The target was a DUF4325 domain-containing protein from Gammaproteobacteria.

Target sequence: MLKIKAFDLVGKNAISMQSGTKLNDAISTALLKGEVVEIDFSGVSLYASPFFNASVGILLKDISIDDLLERMKIINCNDIGISLLNTVIQNAISYYSGQNNITDTLNKHEG

Starting nanobody (VHH), numbered sequentially along the chain: QVQLVESGGGLVQPGGSLRLSCAASGITISTALVGWYRQAPGKQRELVARSYSDDYTKYADSVKGRFTISRDNDKSTVYLQMNSLKPEDTAVYYCNILRWSSSSDPVYSSWGQGTQVTVSS

Structure prediction before any mutation:
């Protein structure tokens, strides 16, 4: 299991695409290989959708939602951050639903 | 805190229809993945239908064209319309809600207690 401290990568403000890319660079290879990744948001106080779009939403291009649900753990993220994360993921699923990657995801999920 | 209550199950003849409901409390379903699973005696629980968004759903091959999942986000309710029921559809049906949370679990997963569907003559 890979453990990442988001604060060490992005500081207290997880609000920009640039900070989102830093987190994505740290987690994407492990997630693609099938490893479990734990992302600890201790110390992060501000969140915005561009951060989550660039860090996590883009993963749904190459990783199935069912695999991502199984592999990505989020700890110490406040209620605002978690709400934004789930919204970003829902929008990313809708955006990528017409692509072959989303089809592969559904075929792997228990049915 | 989070509670899911399934209803609408019962005994029905082959070819009949049922509509299952899942009332959710303590959670917002508009940003969650919602689904229906079923478990027949002696079998493993299987995914029947999942709504990933308002515009994107997936069905098990055995129920495609017969079952329709839907949701009413304002009422926090998930539905499963089951048509052309077969004896093979006999099972306990469970609704499920998935989303990320700040807990140690990678995904918050909540299950109802289930509702029995029996299809027999």
């Amino acid at each position: 299991m890979l453990k990442i401290k988001a604060f060490d990568l992005v500081g207290k403000n997880a609000i920009s695409m640039q900070s989102g890319t830093k987190l994505n660079d740290a987690i994407s290879t492990a997630l693609l290989k099938g490893e479990v990744v734990e992302i600890d948001f201790s110390g992060v106080s501000l969140y915005a959708s561009p951060f989550f779009n660039a860090s996590v939403g883009i993963l749904l291009k190459d990783i199935s939602i069912d695999d991502l649900l199984e592999r990505m753990k989020i700890i110490n993220c406040n209620d605002i951050g978690i709400s934004l994360l789930n919204t970003v993921i829902q929008n990313a699923i809708s955006y990528y639903s017409g692509q072959n990657n989303i089809t592969d995801t559904l075929n792997k999920h228990e049915g | 805190q989070v509670q899911l209550v399934e209803s609408g199950g019962g005994l029905v003849q082959p070819g009949g229809s049922l509509r299952l409901s899942c009332a959710a409390s303590g959670i917002t379903i508009s940003t969650a993945l919602v689904g229906w699973y079923r478990q027949a005696p002696g079998k493993q629980r299987e995914l029947v239908a999942r709504s990933y968004s308002d515009d994107y759903t997936k069905y098990a091959d055995s129920v495609k064209g017969r079952f329709t999942i839907s949701r009413d986000n304002d009422k926090s309710t998930v539905y499963l319309q089951m048509n052309s029921l077969k004896p093979e559809d006999t099972a306990v049906y469970y609704c499920n809600i998935l989303r990320w949370s700040s807990s140690s679990d990678p995904v918050y997963s909540s299950w109802g207690q289930g509702t029995q569907v029996t299809v027999s003559s």

All structures and binding effects described here were computed, and none was measured.

The first mutant, Tyr56Thr + Pro106Asn, seemed to hurt predicted binding severely. In the starting nanobody, Tyr56 of CDR2 lay against the target's helical Ile93 and Ser97, and Pro106 of CDR3 rested on the target's Lys73. The mutant could not be placed on the target with confidence. Losing the broad aromatic ring may have mattered, but the two mutations could not be judged separately.

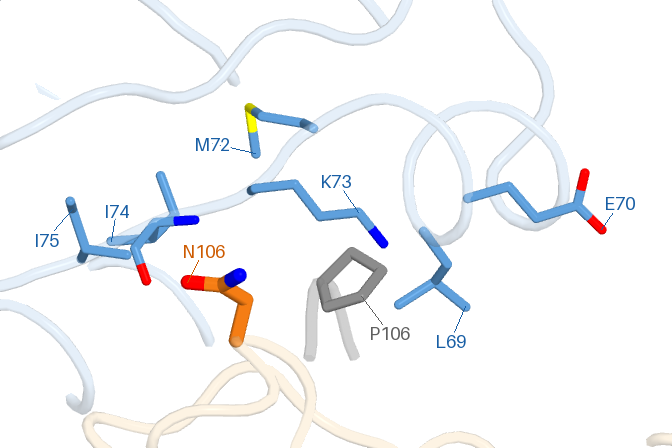
Pro106Asn near the target's Met72, Lys73 and Ile74, with the old side chain in gray, the new one in orange and target residues in blue. Here and below, any dashes link polar atoms that lie close in one sampled model; the text counts only contacts that most of the models share.

Under Ser101Phe + Pro106Tyr, interaction with the target was predicted to be strongly disfavoured. In CDR3, Ser101 had only grazed the target's Ile74 and Ile82, while Pro106 had met its Lys73. Two aromatic rings may have been more than this loop could accommodate, although no reliable arrangement emerged to show a clash.

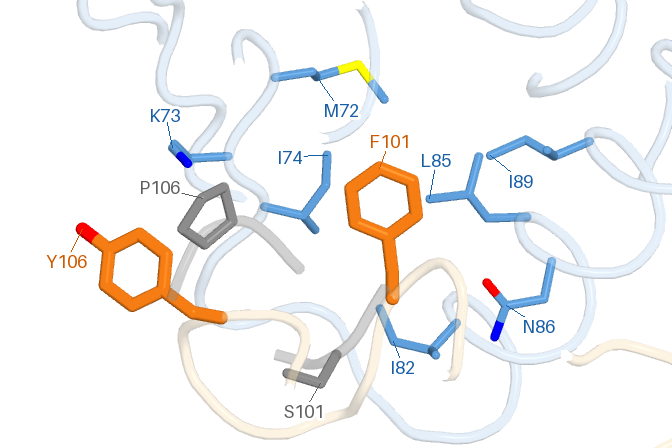
Ser101Phe + Pro106Tyr, with the target's Lys73, Ile74 and Ile82.

For Leu33Trp + Ser102Glu, the computed consequence for complex formation was a large loss. Leu33 of CDR1 had lightly touched the target's Ile65, Leu69 and Ile93, and Ser102 of CDR3 had sat against its Ile82. The mutant's binding geometry was uncertain. Plausible causes were the bulk of the indole and the cost of putting a charge beside a hydrophobic side chain.

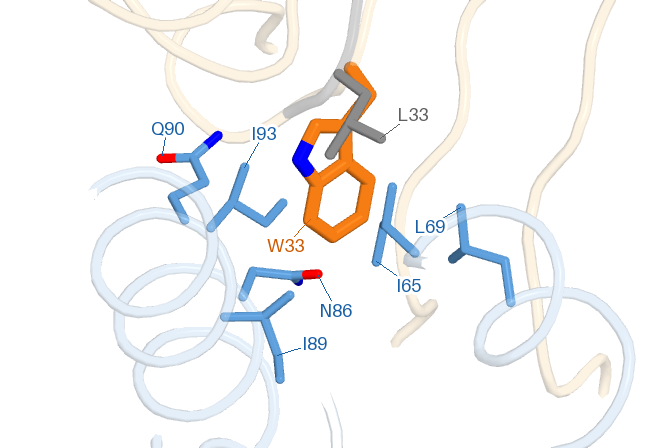
Leu33Trp, with the target's Ile65, Leu69 and Ile93.

The Trp100Leu + Ser104Leu change hurt modelled binding badly. Trp100 of CDR3 had nestled among the target's Ile65, Leu68, Leu69, Met72, Ile74, Leu85 and Ile89 and hydrogen-bonded to the backbone of that methionine. The binder's Ser104 had merely brushed the target's Ile75. No convincing complex was found, probably because leucine, though hydrophobic, has neither the indole's broad surface nor its hydrogen-bond donor.

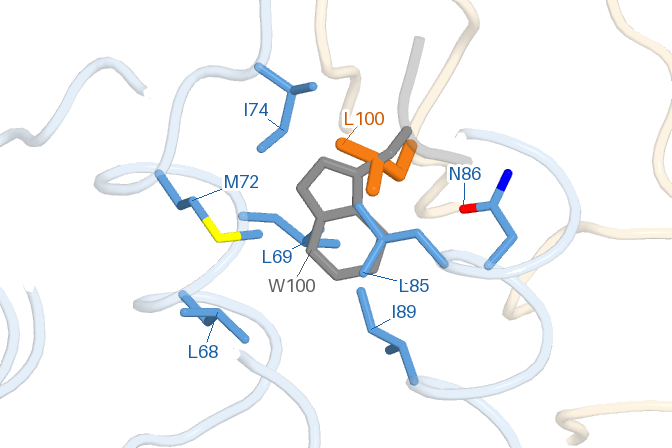
Trp100Leu among the target's Leu68, Leu69, Met72, Leu85 and Ile89.

The CDR3 mutant Arg99Leu + Pro106Ser seemed to help predicted binding, and it replaced the starting nanobody as the working design. Leu99 lay against the target's Asn86, as arginine had. Ser106 kept the contact with the target's Lys73, reached its Ile74 and hydrogen-bonded to that residue's backbone. Exposed backbone on a strand suits a polar partner, which may explain the gain, though either mutation could have contributed. Elsewhere, the binder's Leu33 settled against the target's Leu69, while the binder's Tyr52 lost its backbone hydrogen bond to the target's Gln90.

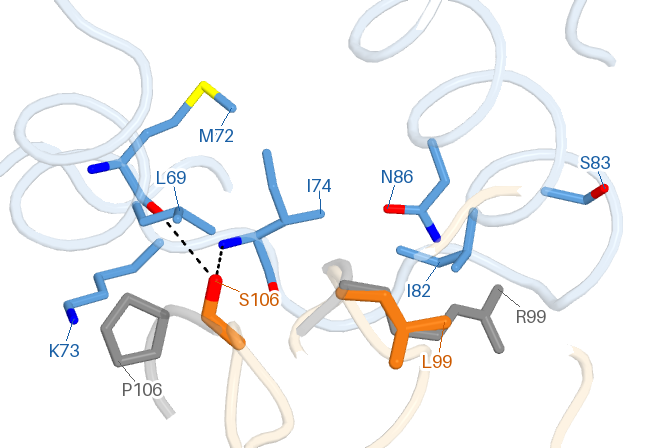
Arg99Leu + Pro106Ser, with the target's Lys73, Ile74 and Asn86.

With Trp100Ile + Ser106Pro, the interaction was expected to be heavily disfavoured, and the binder could not be reliably positioned. Isoleucine could not reproduce the indole's hydrogen bond to the target's Met72 backbone, and proline lacked the hydroxyl that had bonded to its Ile74 backbone. Since the starting nanobody had tolerated Pro106, the loss of tryptophan was the likelier cause.

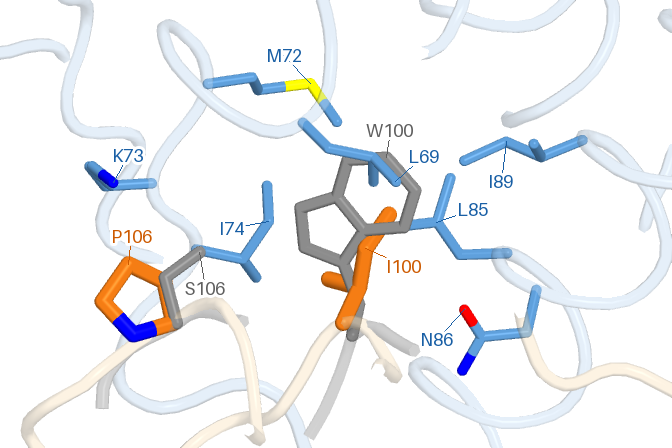
Trp100Ile + Ser106Pro, with the target's Met72, Lys73, Ile74 and Ile89.

The predicted result of Tyr52Trp + Lys58Arg + Ser106Gly was a large loss in complex formation. In CDR2, Trp52 kept tyrosine's contacts with the target's Ile65 and Ile93, but traded a hydrogen bond to its Asp66 for packing and a backbone hydrogen bond at its Gln90. Arg58, replacing a scarcely engaged lysine, formed a salt bridge with the target's Asp66, and Gly106 bonded backbone to backbone with its Ile74. However, the binder shifted, its Thr31 leaving the target's Thr87 and its Ser53 losing a hydrogen bond to the target's Ser94. Attractive local contacts apparently did not repay the disturbance.

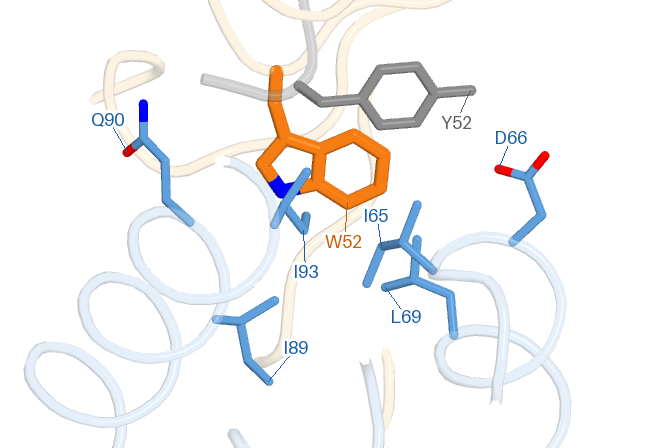
Tyr52Trp, with the target's Ile65, Asp66, Gln90 and Ile93.

The Leu33Ile + Ser106Gly change helped computed binding and was carried into the working design. Ile33 touched the target's Ile65 and Leu69, as leucine had, whereas Gly106 gave up serine's hydrogen bond and only skimmed the target's Lys73 and Ile74. The gains appeared elsewhere: the binder's Ser53 met the target's Ile93, and the binder's Ser102 packed against the target's Cys77 and bonded to its backbone. Different branching at position 33 or a more flexible CDR3 may have let the loops settle better.

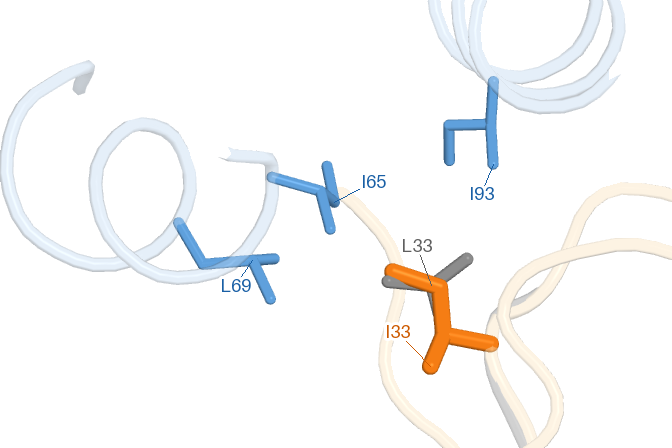
Leu33Ile beside the target's Ile65, Leu69 and Ile93.

Ile33Val + Ser101Arg appeared to weaken predicted binding. Valine, one carbon smaller, lost the target's Ile65 and scarcely reached its Leu69. Arg101 stayed marginal, like the serine before it, with just a light touch on the target's Ile82. The binder's Trp100 and Asp55 also lost contact with the target's Ile65 and Ser94, respectively. This suggested that position 33 needed enough length to reach the hydrophobic patch, although the added charge may have cost something too.

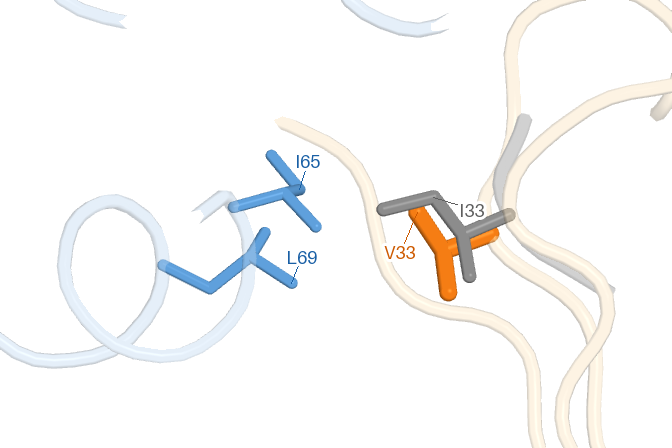
Ile33Val beside the target's Ile65 and Leu69.

Under Ser53Met + Tyr59Asp, the modelled interaction was disfavoured. Ser53 of CDR2 had fitted against the target's Ile93 and Ser94, hydrogen-bonding to the latter. Methionine, longer and without a hydroxyl, lay on the target's Thr87 and Gln90 instead. The binder moved and, despite some new hydrogen bonds, its Thr31 came away from the target's Asn86 and Thr87. Binder position 59 made no consistent contact in either form, so Met53 was the more direct suspect.

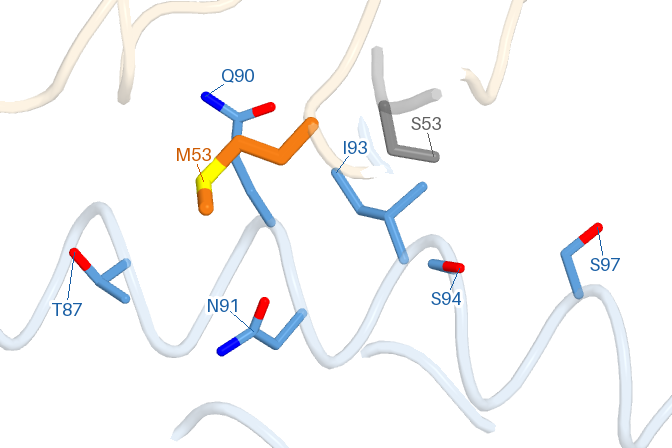
Ser53Met, with the target's Thr87, Gln90, Ile93 and Ser94.

For Asp55Glu + Tyr56Gly + Ser104Ala, the expected effect on complex formation was a large loss. Glycine removed the ring that had covered the target's Ile93 and Ser97, Glu55 retained little of aspartate's contact with the target's Ser94, and the binder's Ser53 slipped off the target's Ile93. Binder position 104 remained out of steady contact. Both mutants lacking Tyr56 had now fared very poorly, which pointed to that ring without isolating it.

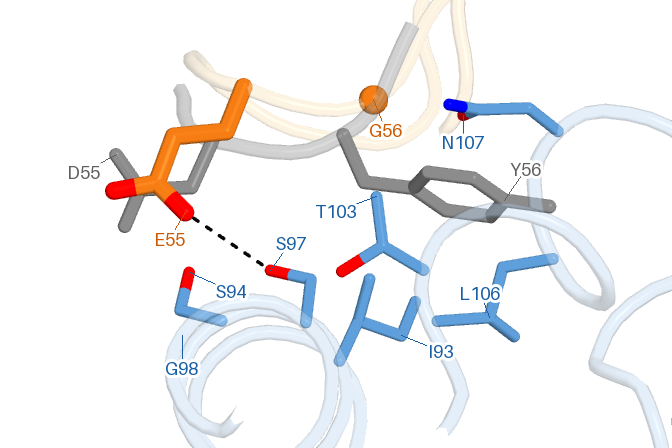
Asp55Glu + Tyr56Gly, with the target's Ile93, Ser94 and Ser97.

The Asp54Ser + Ser101Asn + Val107Trp change greatly hurt predicted binding. In CDR3, Val107 had made a nonpolar contact with the target's Leu69, whereas tryptophan hydrogen-bonded to that residue's backbone, and Asn101 stayed as peripheral as serine. In CDR2, Ser54 lost aspartate's faint touch on the target's Ser94, and its neighbours Ser53 and Asp55 lost packing on the same target helix. The large ring may have displaced more than its hydrogen bond was worth.

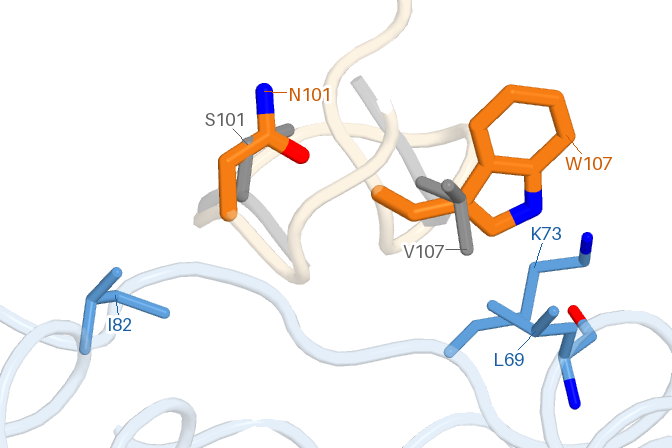
Ser101Asn + Val107Trp, with the target's Leu69, Lys73 and Ile82.

Trp100Phe + Ser101Ile seemed to do almost nothing to computed binding, and the working design stayed as it was. Phe100 lost the hydrogen bond to the target's Met72 backbone and the contacts with its Ile65 and Leu85, yet still lay among its Leu68, Leu69, Met72 and Ile89. Ile101 hardly engaged the target. Set beside the leucine and isoleucine mutants at position 100, this suggested that an aromatic ring mattered more than the indole's hydrogen bond.

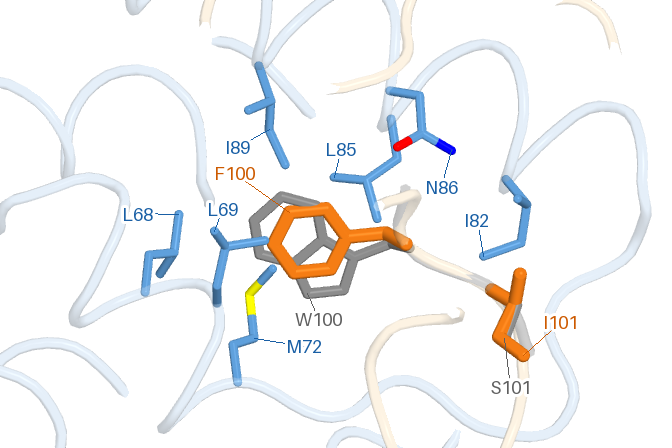
Trp100Phe + Ser101Ile, with the target's Leu68, Leu69, Met72, Ile82 and Ile89.

With Ser102Val + Ser104Gln, association with the target was predicted to be disfavoured. The binder's Ser102 had hydrogen-bonded to the backbone of the target's loop residues Asn76 and Cys77. Valine touched the target's Asn78, Asp79 and Ile82 but had no hydroxyl to make those bonds, a likely reason for the loss. Gln104 found no lasting partner, and the binder's Asp55 and Trp100 each lost some packing.

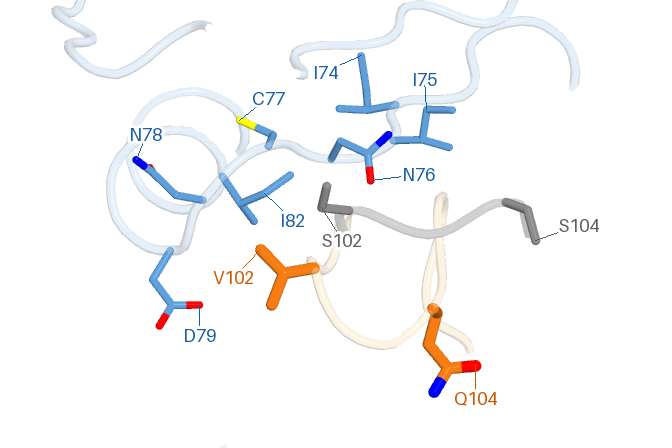
Ser102Val + Ser104Gln, with the target's Asn76, Cys77, Asn78, Asp79 and Ile82.

The modelled consequence of Leu99His + Trp100Tyr for complex formation was a loss. Tyr100 occupied the hydrophobic pocket and preserved the hydrogen bonds to the target's Met72 and Asn86, but His99 made only glancing contact with that asparagine. Although the binder's Ser102 gained a bond to the target's Asp79, the binder's Ile33 and Ser53 lost the target's Leu69 and Ile93. Burying a hydroxyl or loosening position 99 could have been responsible, so an aromatic ring was no guarantee.

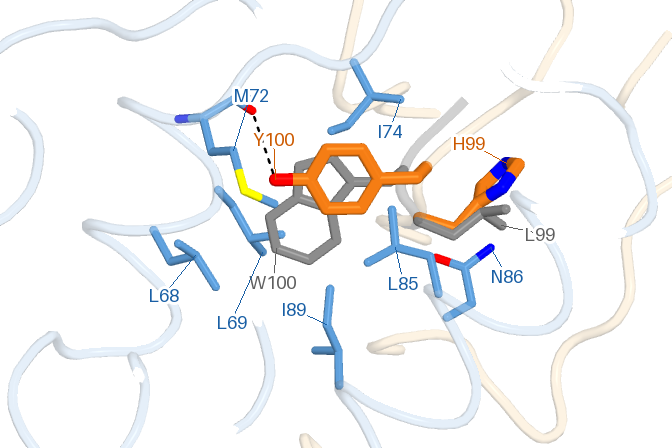
Leu99His + Trp100Tyr, with the target's Leu69, Met72, Leu85 and Asn86.

The Val34Met + Asp54Asn + Asp55Gly change helped predicted binding, and this mutant became the working design. Asp54 had only brushed the target's Ser94, whereas Asn54 hydrogen-bonded to the target's Asn91, Ser94 and Gln90 backbone. An amide can donate hydrogen bonds as well as accept them, which probably suited this polar stretch of helix. Gly55 gave up a contact with the target's Ser94 but may have eased the turn of CDR2, while position 34 in CDR1 stayed off the interface. The binder's Thr31, Ile33 and Tyr52 also engaged the target's Gln90, with the threonine leaving the target's Asn86 and Thr87. No single mutation could be given the credit.

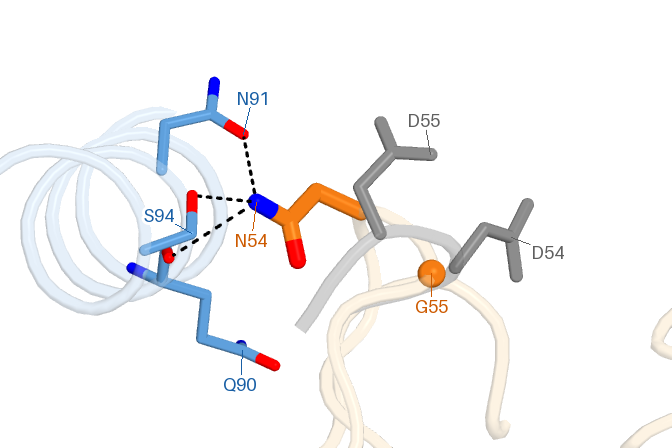
Asp54Asn + Asp55Gly near the target's Gln90, Asn91 and Ser94, with the old binder laid onto the new pose.

Leu98Ala + Ser104Pro + Val107Ala seemed to leave computed binding about the same and was not kept. Within CDR3, Ala107 lost most of valine's contact with the target's Leu69, while Ala98 sat against that residue more closely than leucine had, perhaps compensating. Pro104 just reached the target's Ile75. A few other contacts disappeared at little apparent cost, including the bond from the binder's Ser102 to the target's Cys77.

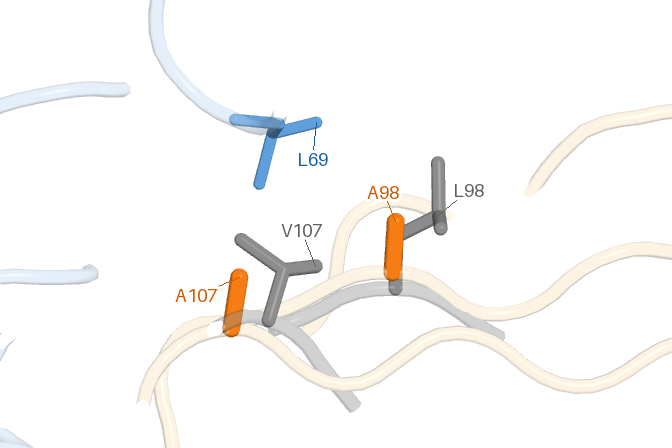
Leu98Ala + Val107Ala beside the target's Leu69.

Under Ser53Pro + Leu99Ile, the interaction was predicted to be strongly disfavoured. The binder's Ser53 had hydrogen-bonded to the target's Gln90 through both backbone and side chain. Proline, with neither a backbone NH nor a hydroxyl, merely rested against it, and the binder's Thr31, Ile33 and Asn54 lost interactions with the same glutamine. Ile99 sat closer to the target's Asn86 than leucine had, so the collapse of this polar network was the more plausible cause.

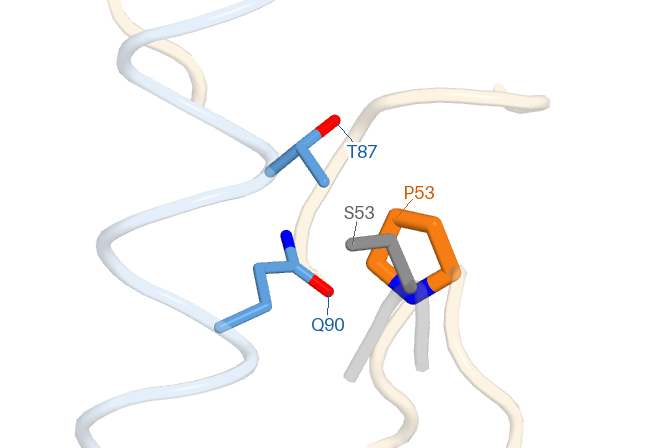
Ser53Pro beside the target's Thr87 and Gln90.

The best design overall was therefore Leu33Ile + Val34Met + Asp54Asn + Asp55Gly + Arg99Leu + Pro106Gly. It was predicted to bind far better than the starting nanobody, with a confidently modelled interface.

Final sequence: QVQLVESGGGLVQPGGSLRLSCAASGITISTAIMGWYRQAPGKQRELVARSYSNGYTKYADSVKGRFTISRDNDKSTVYLQMNSLKPEDTAVYYCNILLWSSSSDGVYSSWGQGTQVTVSS

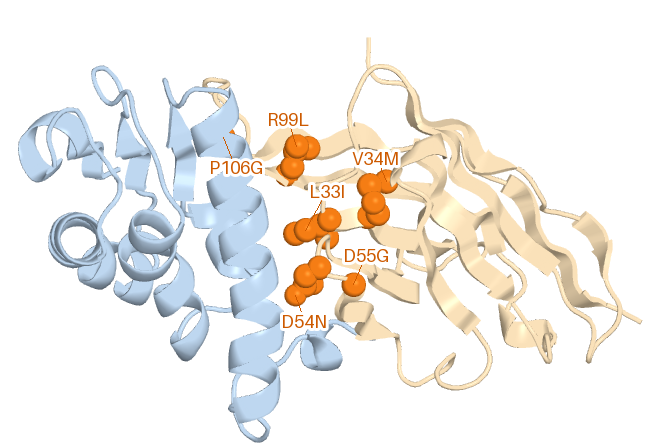
The whole final complex, with the target in pale blue, the binder in pale orange and the side chains that differ from the start as orange spheres.

Taken together, the predictions favoured a binder that served two kinds of target surface. The first was the hydrophobic pocket around the target's Leu68, Leu69, Met72, Leu85 and Ile89, which called for an aromatic residue at binder position 100, with tryptophan retained and phenylalanine apparently tolerated. At its rim, medium-sized aliphatic side chains, the binder's Ile33 and Val107, covered the target's Ile65 and Leu69, and the binder's Arg50 formed a salt bridge with the target's Asp66.

The second was the target's helix from Gln90 to Ser97. Here the predictions favoured small hydrogen-bonding residues, the binder's Ser53 and Asn54, supported by its Thr31 backbone and flanked by the rings of its Tyr52 and Tyr56. In CDR3 they also favoured serine at position 102, facing the target's Cys77 backbone, and serine or glycine at position 106.

Because mutations came in groups, the warnings remained inferences. The predictions argued against aliphatic replacements at binder position 100, removal of the ring at 56, proline or a long side chain at 53, valine or glutamate at 102, a residue as small as valine or as large as tryptophan at 33, and bulky rings at 106 or 107.